# Substitutions in a minibinder directed at a tail fiber assembly protein

The target was a tail fiber assembly protein from Pseudomonas.

Target sequence: MKTFARVQDGLVSELILINEDQDITEMFHPSMIWVDASNVEGVCENWLATNDNGVWLFAENVDSAATPEEIYATNRSNQSALQAQASTSMTPLLLSLQLGDATEVETSLAKSWQAYSRALKEVDLNVQNPAWPSPPA

Starting binder sequence: SRKGPNMTPAERAKTQRQLAYTILYFEMAVAEFEARRGQMSPGKRQRRIKVMKTRADVILELIDELA

The predicted pose of the binder on its target:
């Protein structure tokens, strides 16, 4: 997984996770500035982002420091959204399994979604940049 | 058809993928905002609204390129 930061107006406007085999330029319009922030410890939105002679520098913005309560609430909300997405993706697979006619591919994918759902429950919601699991392909 | 320069089939396919990904991440941003708006500071809400508006503007630009 790689972490990419979208920079707008000198700030980190959003962060996304993409797979190692994905190319950010194939995914998003070039009017958006995406910077690989995989090695930037603690990076989060509203951090300062500046380009110094072709090198991107990131720094914590004192006005963006999240309280422990805000950190937990953000992480809890994201966990809930990802769990809902996983449930929606599993619904047709669970039907095939219940009817006894699931293919080997469907069974394997259902197991992968279940593992993803369990990993979501184990994420530490009290840290600013939790280790979010990747969804199945 | 597009009013700008003609697109090759490969360029069109890339633009379609970019549109699909931008829509996906826009939907994720909207869902997060609706789930958490009551727990956001006014400044954070404004920044998240700007993210959604930026995504919407890019979606419109991509649609125009595909027309």
């Amino acid at each position: 997984m790689k972490t990419f930061a979208r920079v707008q107006d000198g700030l980190v406007s959003e962060l996304i996770l993409i797979n190692e085999d994905q190319d950010i330029t194939e995914m998003f319009h070039p009017s958006m500035i995406w910077v690989d922030a995989s090695n930037v410890e603690g990076v989060c939105e509203n951090w300062l982002a500046t380009n110094d002679n072709g090198v991107w520098l990131f720094a914590e913005n004192v006005d963006s420091a999240a309280t422990p309560e805000e950190i937990y609430a953000t992480n809890r909300s994201n966990q809930s959204a990802l769990q809902a997405q996983a449930s929606t993706s599993m619904t047709p697979l669970l039907l095939s399994l219940q009817l006894g006619d699931a293919t080997e591919v469907e069974t394997s994918l259902a197991k992968s979604w279940q593992a993803y759902s369990r990993a979501l429950k184990e994420v530490d919601l009290n840290v600013q940049n939790p280790a979010w699991p990747s969804p199945p392909a | 058809s597009r009013k700008g320069p003609n697109m090759t089939p490969a360029e069109r396919a890339k633009t379609q993928r970019q549109l699909a990904y931008t829509i996906l991440y826009f939907e994720m941003a909207v869902a997060e905002f609706e789930a958490r708006r009551g727990q956001m500071s006014p400044g954070k809400r404004q920044r998240r609204i700007k993210v959604m508006k930026t995504r919407a503007d890019v979606i419109l630009e991509l649609i125009d390129e595909l027309a």

All structures and binding outcomes were predicted computationally, and none was measured.

## 1. Q39P

The candidate carrying Q39P was predicted to bind about as well as the template (the best design so far, initially the starting binder). Neither glutamine nor proline made a persistent target contact from this binder loop, which apparently tolerated proline's restricted backbone. The substitution was not retained.

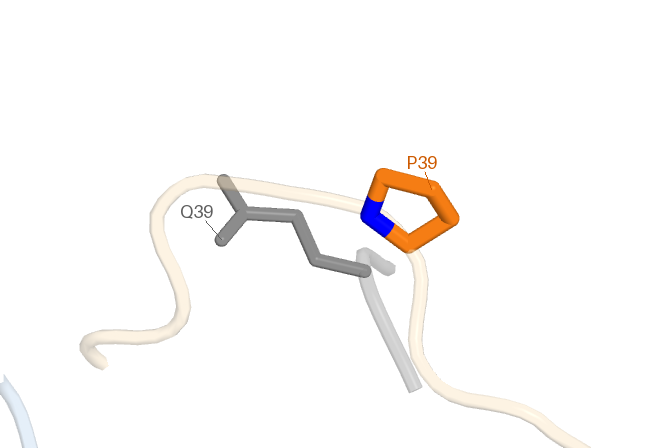
Q39P, with the old side chain gray and the new one orange; target residues, blue in other close-ups, are too distant to be drawn. Each close-up shows one of several predicted models, with close polar atoms joined by dashes; a bond that most other predictions lack is treated as absent in the text.

## 2. Q18E

With the template as the baseline, Q18E sharply lowered predicted affinity. In binder helix 1, Gln18 had hydrogen-bonded to the backbone of target Thr25 and Phe28 and packed against Met27 and Phe28. The candidate could not be placed reliably on the target. Glutamate cannot donate hydrogen bonds as the amide does, and its charge was probably costly so near the target backbone.

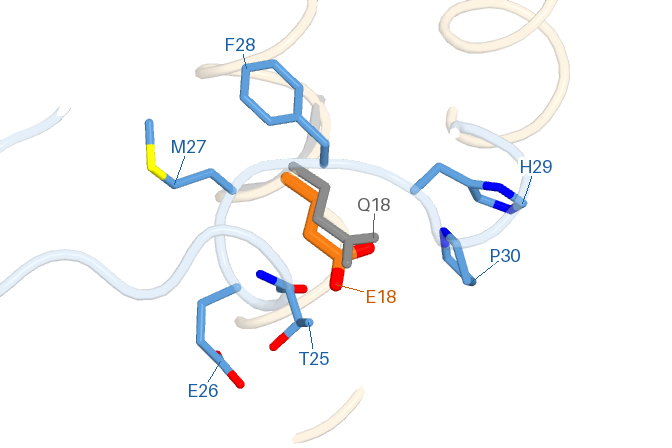
Q18E overlaid on the template's pose, with target Thr25, Glu26, Met27, Phe28, His29 and Pro30.

## 3. T54I

The substitution T54I was introduced, and the computed outcome was a decline in binding. In binder helix 2, Thr54 had rested against target Arg6 and hydrogen-bonded to Gln8. Isoleucine merely packed against Gln8, and binder Lys50 lost its own contact with that residue. The small polar side chain appeared to suit this site better than a larger hydrocarbon.

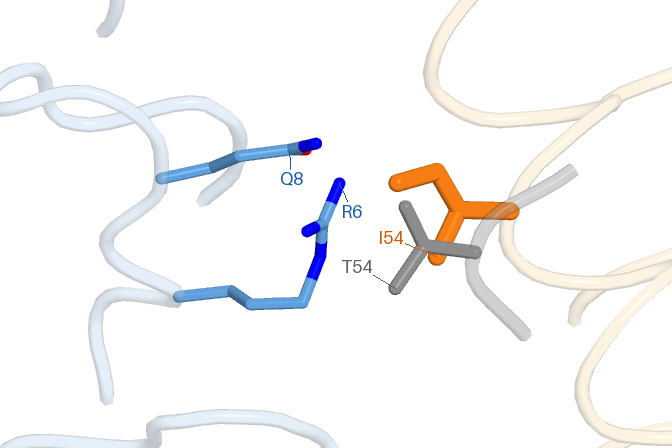
T54I with target Arg6 and Gln8.

## 4. R47I and L62A

Modelled engagement of the target by the R47I/L62A candidate waned greatly. In binder helix 2, Arg47 had contacted target Asn46, and Leu62 had lain against target His29. No dependable complex was obtained. Shortening both side chains may have loosened two separate supports along the helix, but their effects could not be distinguished.

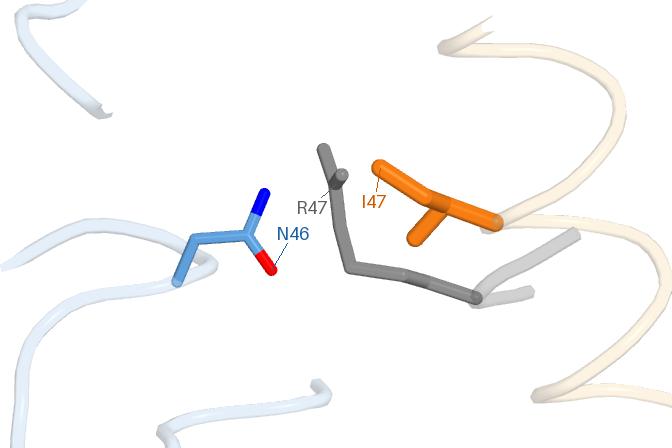
R47I with target Asn46.

## 5. R48Y

The candidate carrying R48Y underperformed the template in predicted binding. Arg48, in binder helix 2, had formed a salt bridge with target Glu45, whereas tyrosine found no lasting partner. The neutral ring presumably offered nothing to offset the lost charge pair.

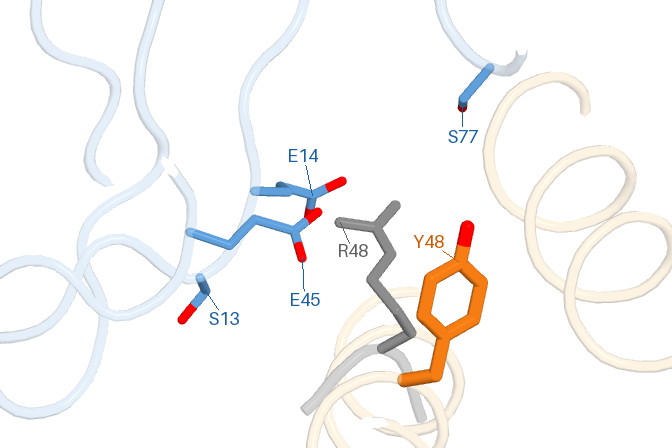
R48Y with target Ser13, Glu14, Glu45 and Ser77.

## 6. Y21Q

Relative to the template, Y21Q lowered predicted affinity. Tyr21 in binder helix 1 had packed against target Met27, while glutamine only grazed Met27, Phe28 and Gln85. A new contact between binder Val51 and target Glu14 did not compensate. Aromatic rings associate favorably with methionine, and a flexible amide was probably a poor replacement for that broad surface.

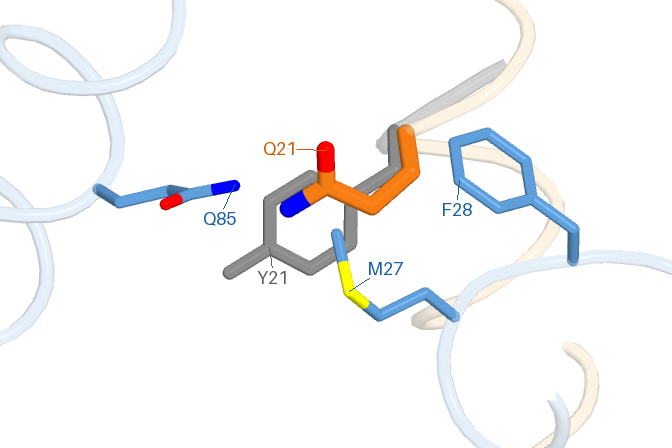
Y21Q with target Met27, Phe28 and Gln85.

## 7. Q39S and A56R

Q39S and A56R were introduced together, and predicted binding declined steeply. Neither Gln39 in the binder loop nor Ala56 in helix 2 had consistently touched the target, yet the candidate had no well-defined binding mode. The contacts did not explain this result. A bulky arginine might have disturbed the binder's own fold, but neither substitution was tested alone.

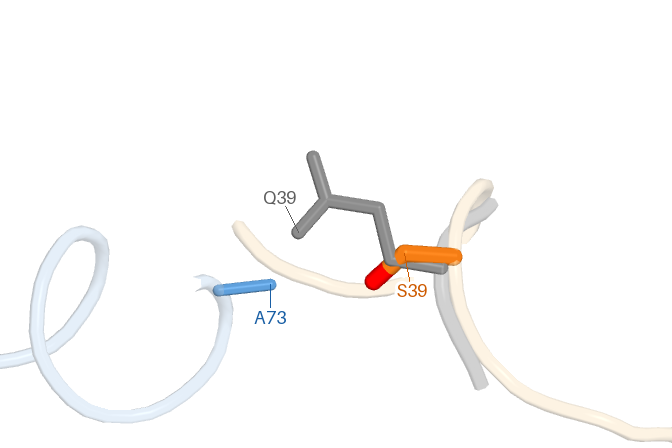
Q39S overlaid on the template's pose, with target Ala73.

## 8. V58A

Computed engagement of the target weakened in the V58A candidate. Val58 in binder helix 2 had sat against target His29 and Met32, whereas alanine only brushed Met32. Removing two methyl groups likely left this patch underpacked.

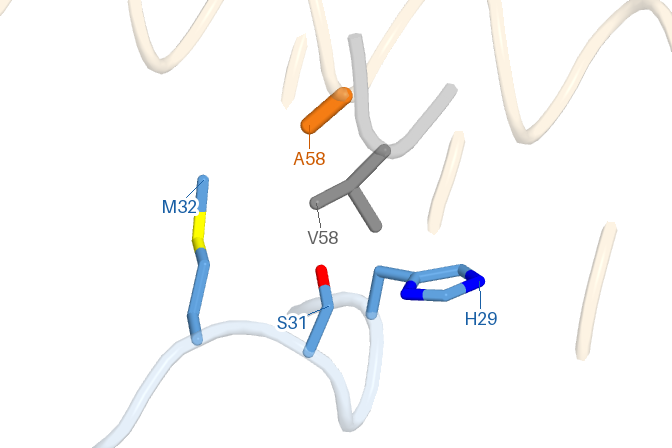
V58A with target His29, Ser31 and Met32.

## 9. Y21F and E61L

The candidate carrying Y21F and E61L outperformed the template in predicted binding. Binder Phe21 preserved the helix 1 contact with target Met27, and Leu61 in helix 2 packed against target His29 as glutamate had. Binder Val58 lost its contact with His29.

Both substitutions made existing contacts more hydrophobic, which may have eased their burial, although neither could be credited individually. The position 21 hydroxyl appeared dispensable in this combination, with the ring preserved. This candidate became the template.

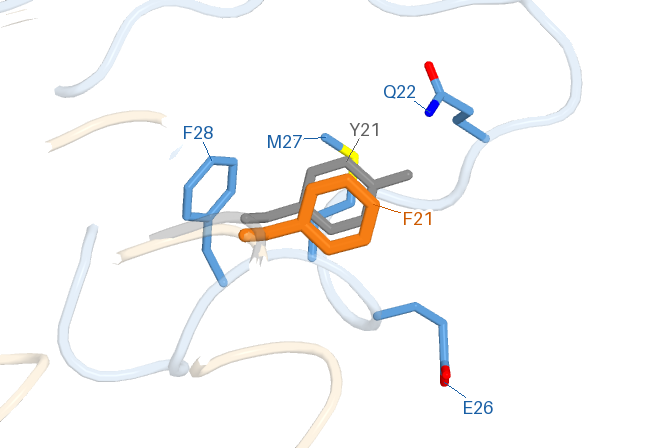
Y21F with target Gln22, Glu26, Met27 and Phe28.

## 10. Y25D and R48Y

Against the new template, Y25D with R48Y greatly reduced predicted affinity, and no reliable complex emerged. Tyr25 in binder helix 1 had covered target Ile16 and Phe28, a nonpolar surface ill suited to a short, charged aspartate. Binder Arg48 had paired with target Glu45. R48Y alone had been less damaging on the earlier template, suggesting that Y25D added to the loss.

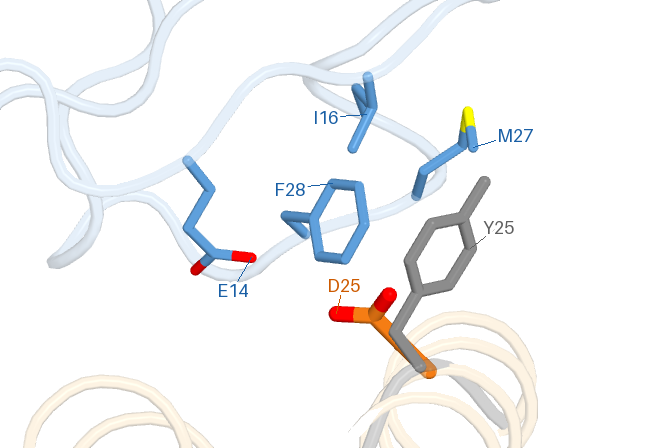
Y25D overlaid on the template's pose, with target Glu14, Ile16, Met27 and Phe28.

## 11. Q18I

The binder received Q18I, and the computed result was a large decline in binding. Isoleucine packed along target Glu26, Met27, Phe28 and His29 but lacked glutamine's hydrogen bonds to the Thr25 and Phe28 backbone. New contacts from binder Tyr25, Lys44 and Val58 to target Gln85, Glu45 and His29, respectively, did not rescue it. Together with Q18E, this suggested that the amide's hydrogen bonding mattered more than broader packing.

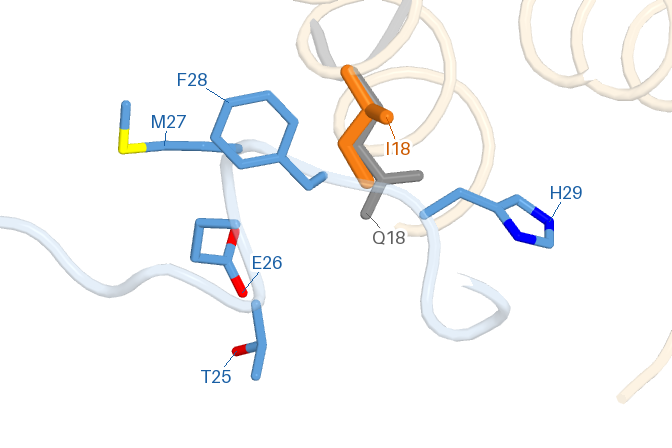
Q18I with target Thr25, Glu26, Met27, Phe28 and His29.

## 12. Y25V and P42H

Predicted engagement by the Y25V/P42H candidate fell sharply. Where binder Tyr25 had spanned target Ile16 and Phe28, valine scarcely reached Phe28. Position 42 in binder helix 2 made no stable contact with either side chain. Binder Phe21 gained contact with target Phe28, and binder Val58 replaced Leu61 against target His29. Hydrophobicity without reach seemed insufficient at position 25, although P42H may also have contributed.

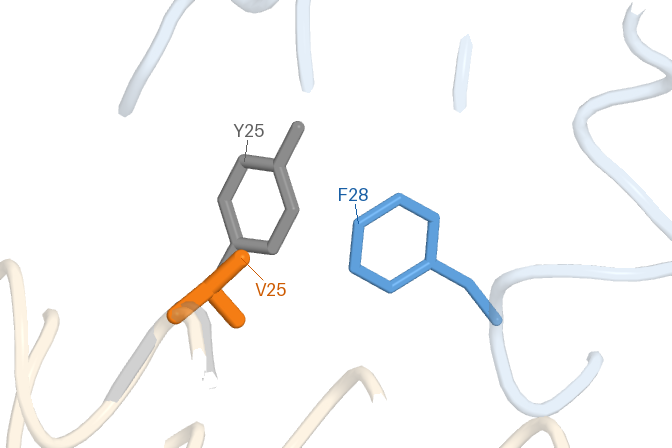
Y25V with target Phe28.

## 13. S41D

The candidate carrying S41D roughly matched the template in predicted binding. Neither serine nor aspartate held a target contact from this binder loop position, so the added charge probably remained in solvent. The template was unchanged.

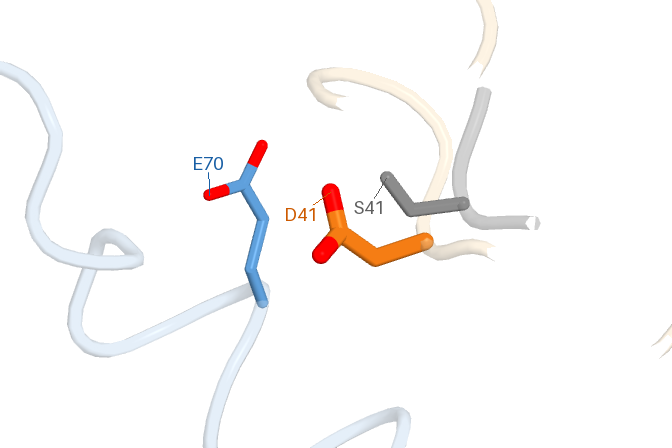
S41D with target Glu70.

## 14. K14R

K14R kept predicted affinity near the template's baseline. In binder helix 1, arginine reproduced lysine's packing and salt bridge with target Glu26 and added a hydrogen bond to the Thr25 backbone. Binder Lys44 also gained a salt bridge to target Glu45. Either cation apparently sufficed at position 14, with no evident benefit from the extra contacts, and Lys14 was kept.

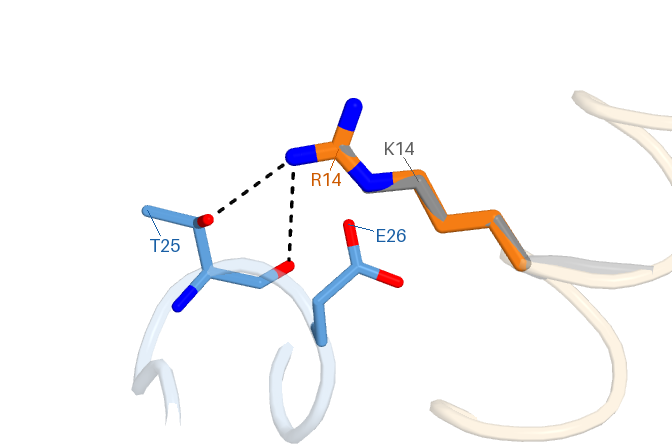
K14R with target Thr25 and Glu26.

## 15. S41H and R47T

S41H and R47T were made together, and modelled binding declined. Binder loop position 41 still had no regular partner. In helix 2, Thr47 hydrogen-bonded to target Asn46 in place of arginine's packing, while binder Phe21 gained contacts with target Phe28 and Gln85. Loss of the long arginine was a plausible cause, consistent with candidate 4, but position 47 was not isolated in either case.

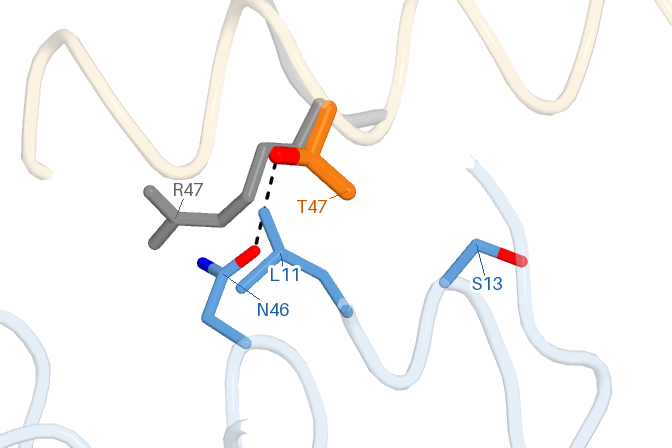
R47T with target Leu11, Ser13 and Asn46.

## 16. T54E

Engagement of the target by the T54E candidate was predicted to wane severely. Binder Glu54 kept a hydrogen bond to target Gln8 but lost threonine's packing against Arg6, and formed no salt bridge with that arginine. These changes did not fully explain so large a decline. Since isoleucine had also fared poorly, the site may have favored a side chain that was both compact and polar.

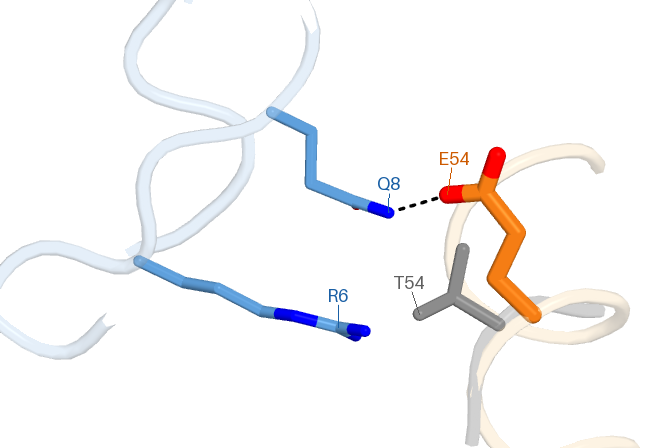
T54E with target Arg6 and Gln8.

## 17. V51R

The candidate carrying V51R was predicted to bind better than the template. Val51 in binder helix 2 had rested on target Ser13 and Glu14. Arginine maintained the Glu14 contact, hydrogen-bonded to the Ser13 backbone and formed a salt bridge with Glu45. Its length and positive charge probably complemented this acidic region better than valine could. V51R was carried forward into the template.

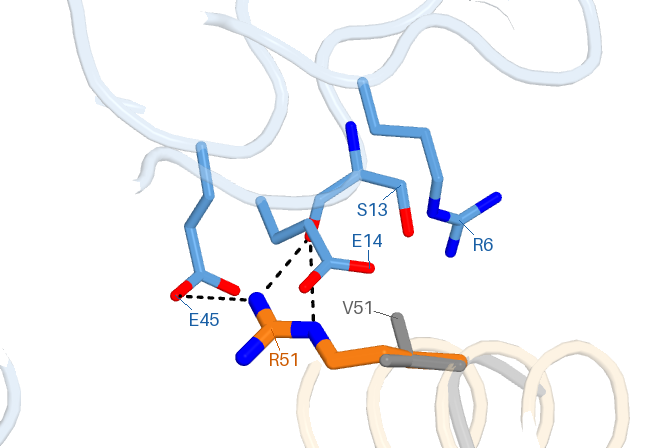
V51R with target Arg6, Ser13, Glu14 and Glu45.

## 18. R55Y

With the updated template as the baseline, R55Y raised predicted affinity. Arg55 in binder helix 2 had formed a salt bridge with target Glu14. Tyrosine instead hydrogen-bonded to Glu14 and packed against both Glu14 and Met32, apparently suiting a boundary between polar and nonpolar surface.

Elsewhere, binder Arg36 gained contact with target Glu69, while binder Arg51 came close to the like-charged target Arg6. Any resulting repulsion seemed to be outweighed, and R55Y joined the template.

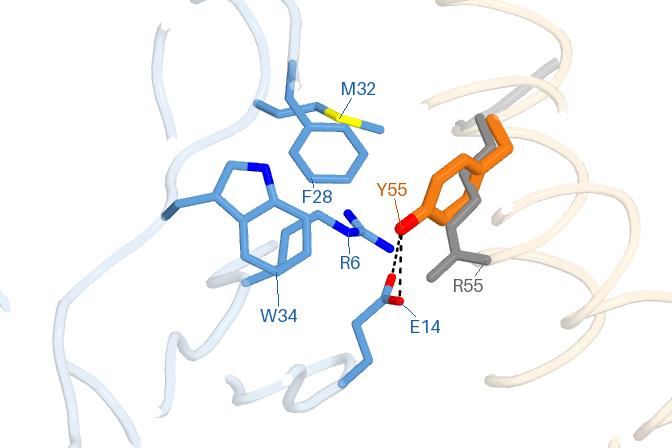
R55Y with target Arg6, Glu14, Phe28, Met32 and Trp34.

## 19. M28L

The substitution M28L was introduced, and the predicted outcome was weaker binding. Met28 in binder helix 1 had lain across Ser77 and Ala81 of a target helix. Leucine retained only Ala81, and binder Arg36 lost its contact with target Glu69. The branched side chain probably lacked methionine's reach and flexibility, and it was not adopted.

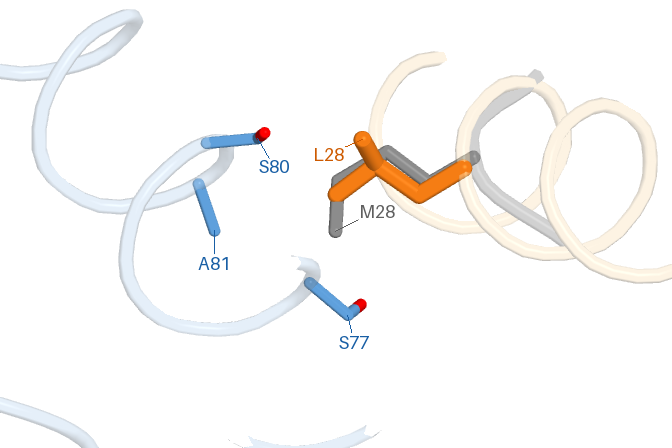
M28L with target Ser77, Ser80 and Ala81.

## Final design

The best design was candidate 18, which carried Y21F, V51R, R55Y and E61L. It was predicted to bind far better than the starting binder, and its interface was modelled with confidence.

Final binder sequence: SRKGPNMTPAERAKTQRQLAFTILYFEMAVAEFEARRGQMSPGKRQRRIKRMKTYADVILLLIDELA

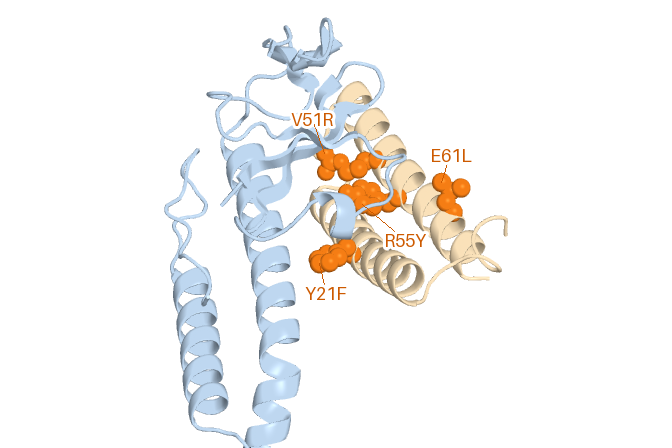
The final complex, with the target pale blue, the binder pale orange and the side chains introduced by Y21F, V51R, R55Y and E61L as orange spheres.

## What the predictions favored

Along the target segment from Thr25 to Met32, the predictions favored a backbone-binding glutamine at binder position 18, supported by nonpolar packing. The preferred binder had aromatic rings at position 21, against target Met27, and at position 25, against Ile16 and Phe28. Binder Val58 covered target Met32, while binder Leu61 and Leu62 met target His29. On a separate target helix, Ser77 and Ala81 were better served by methionine than by leucine at binder position 28.

Acidic target residues were mostly matched by binder cations: lysine or arginine at position 14 for Glu26, and Arg48 and Arg51 for Glu45. At binder position 55, however, a tyrosine reaching both target Glu14 and Met32 was preferred to a salt bridge. Compact, polar binder Thr54 suited target Gln8, and binder Arg47 appeared to suit target Asn46. Evidence for binder positions 25, 47, 61 and 62 came only from paired substitutions, and other contacts, including those of binder Arg17, Lys50 and Glu65, went untested.

The predictions disfavored replacing the binder's amide at position 18, removing the rings at 21 or 25, enlarging Thr54, shrinking Val58 or exchanging Arg48 for tyrosine. Single substitutions at loop positions 39 and 41 offered no computed gain, and additional contacts did not make up for losing the hydrogen bonds from binder Gln18 to the target backbone.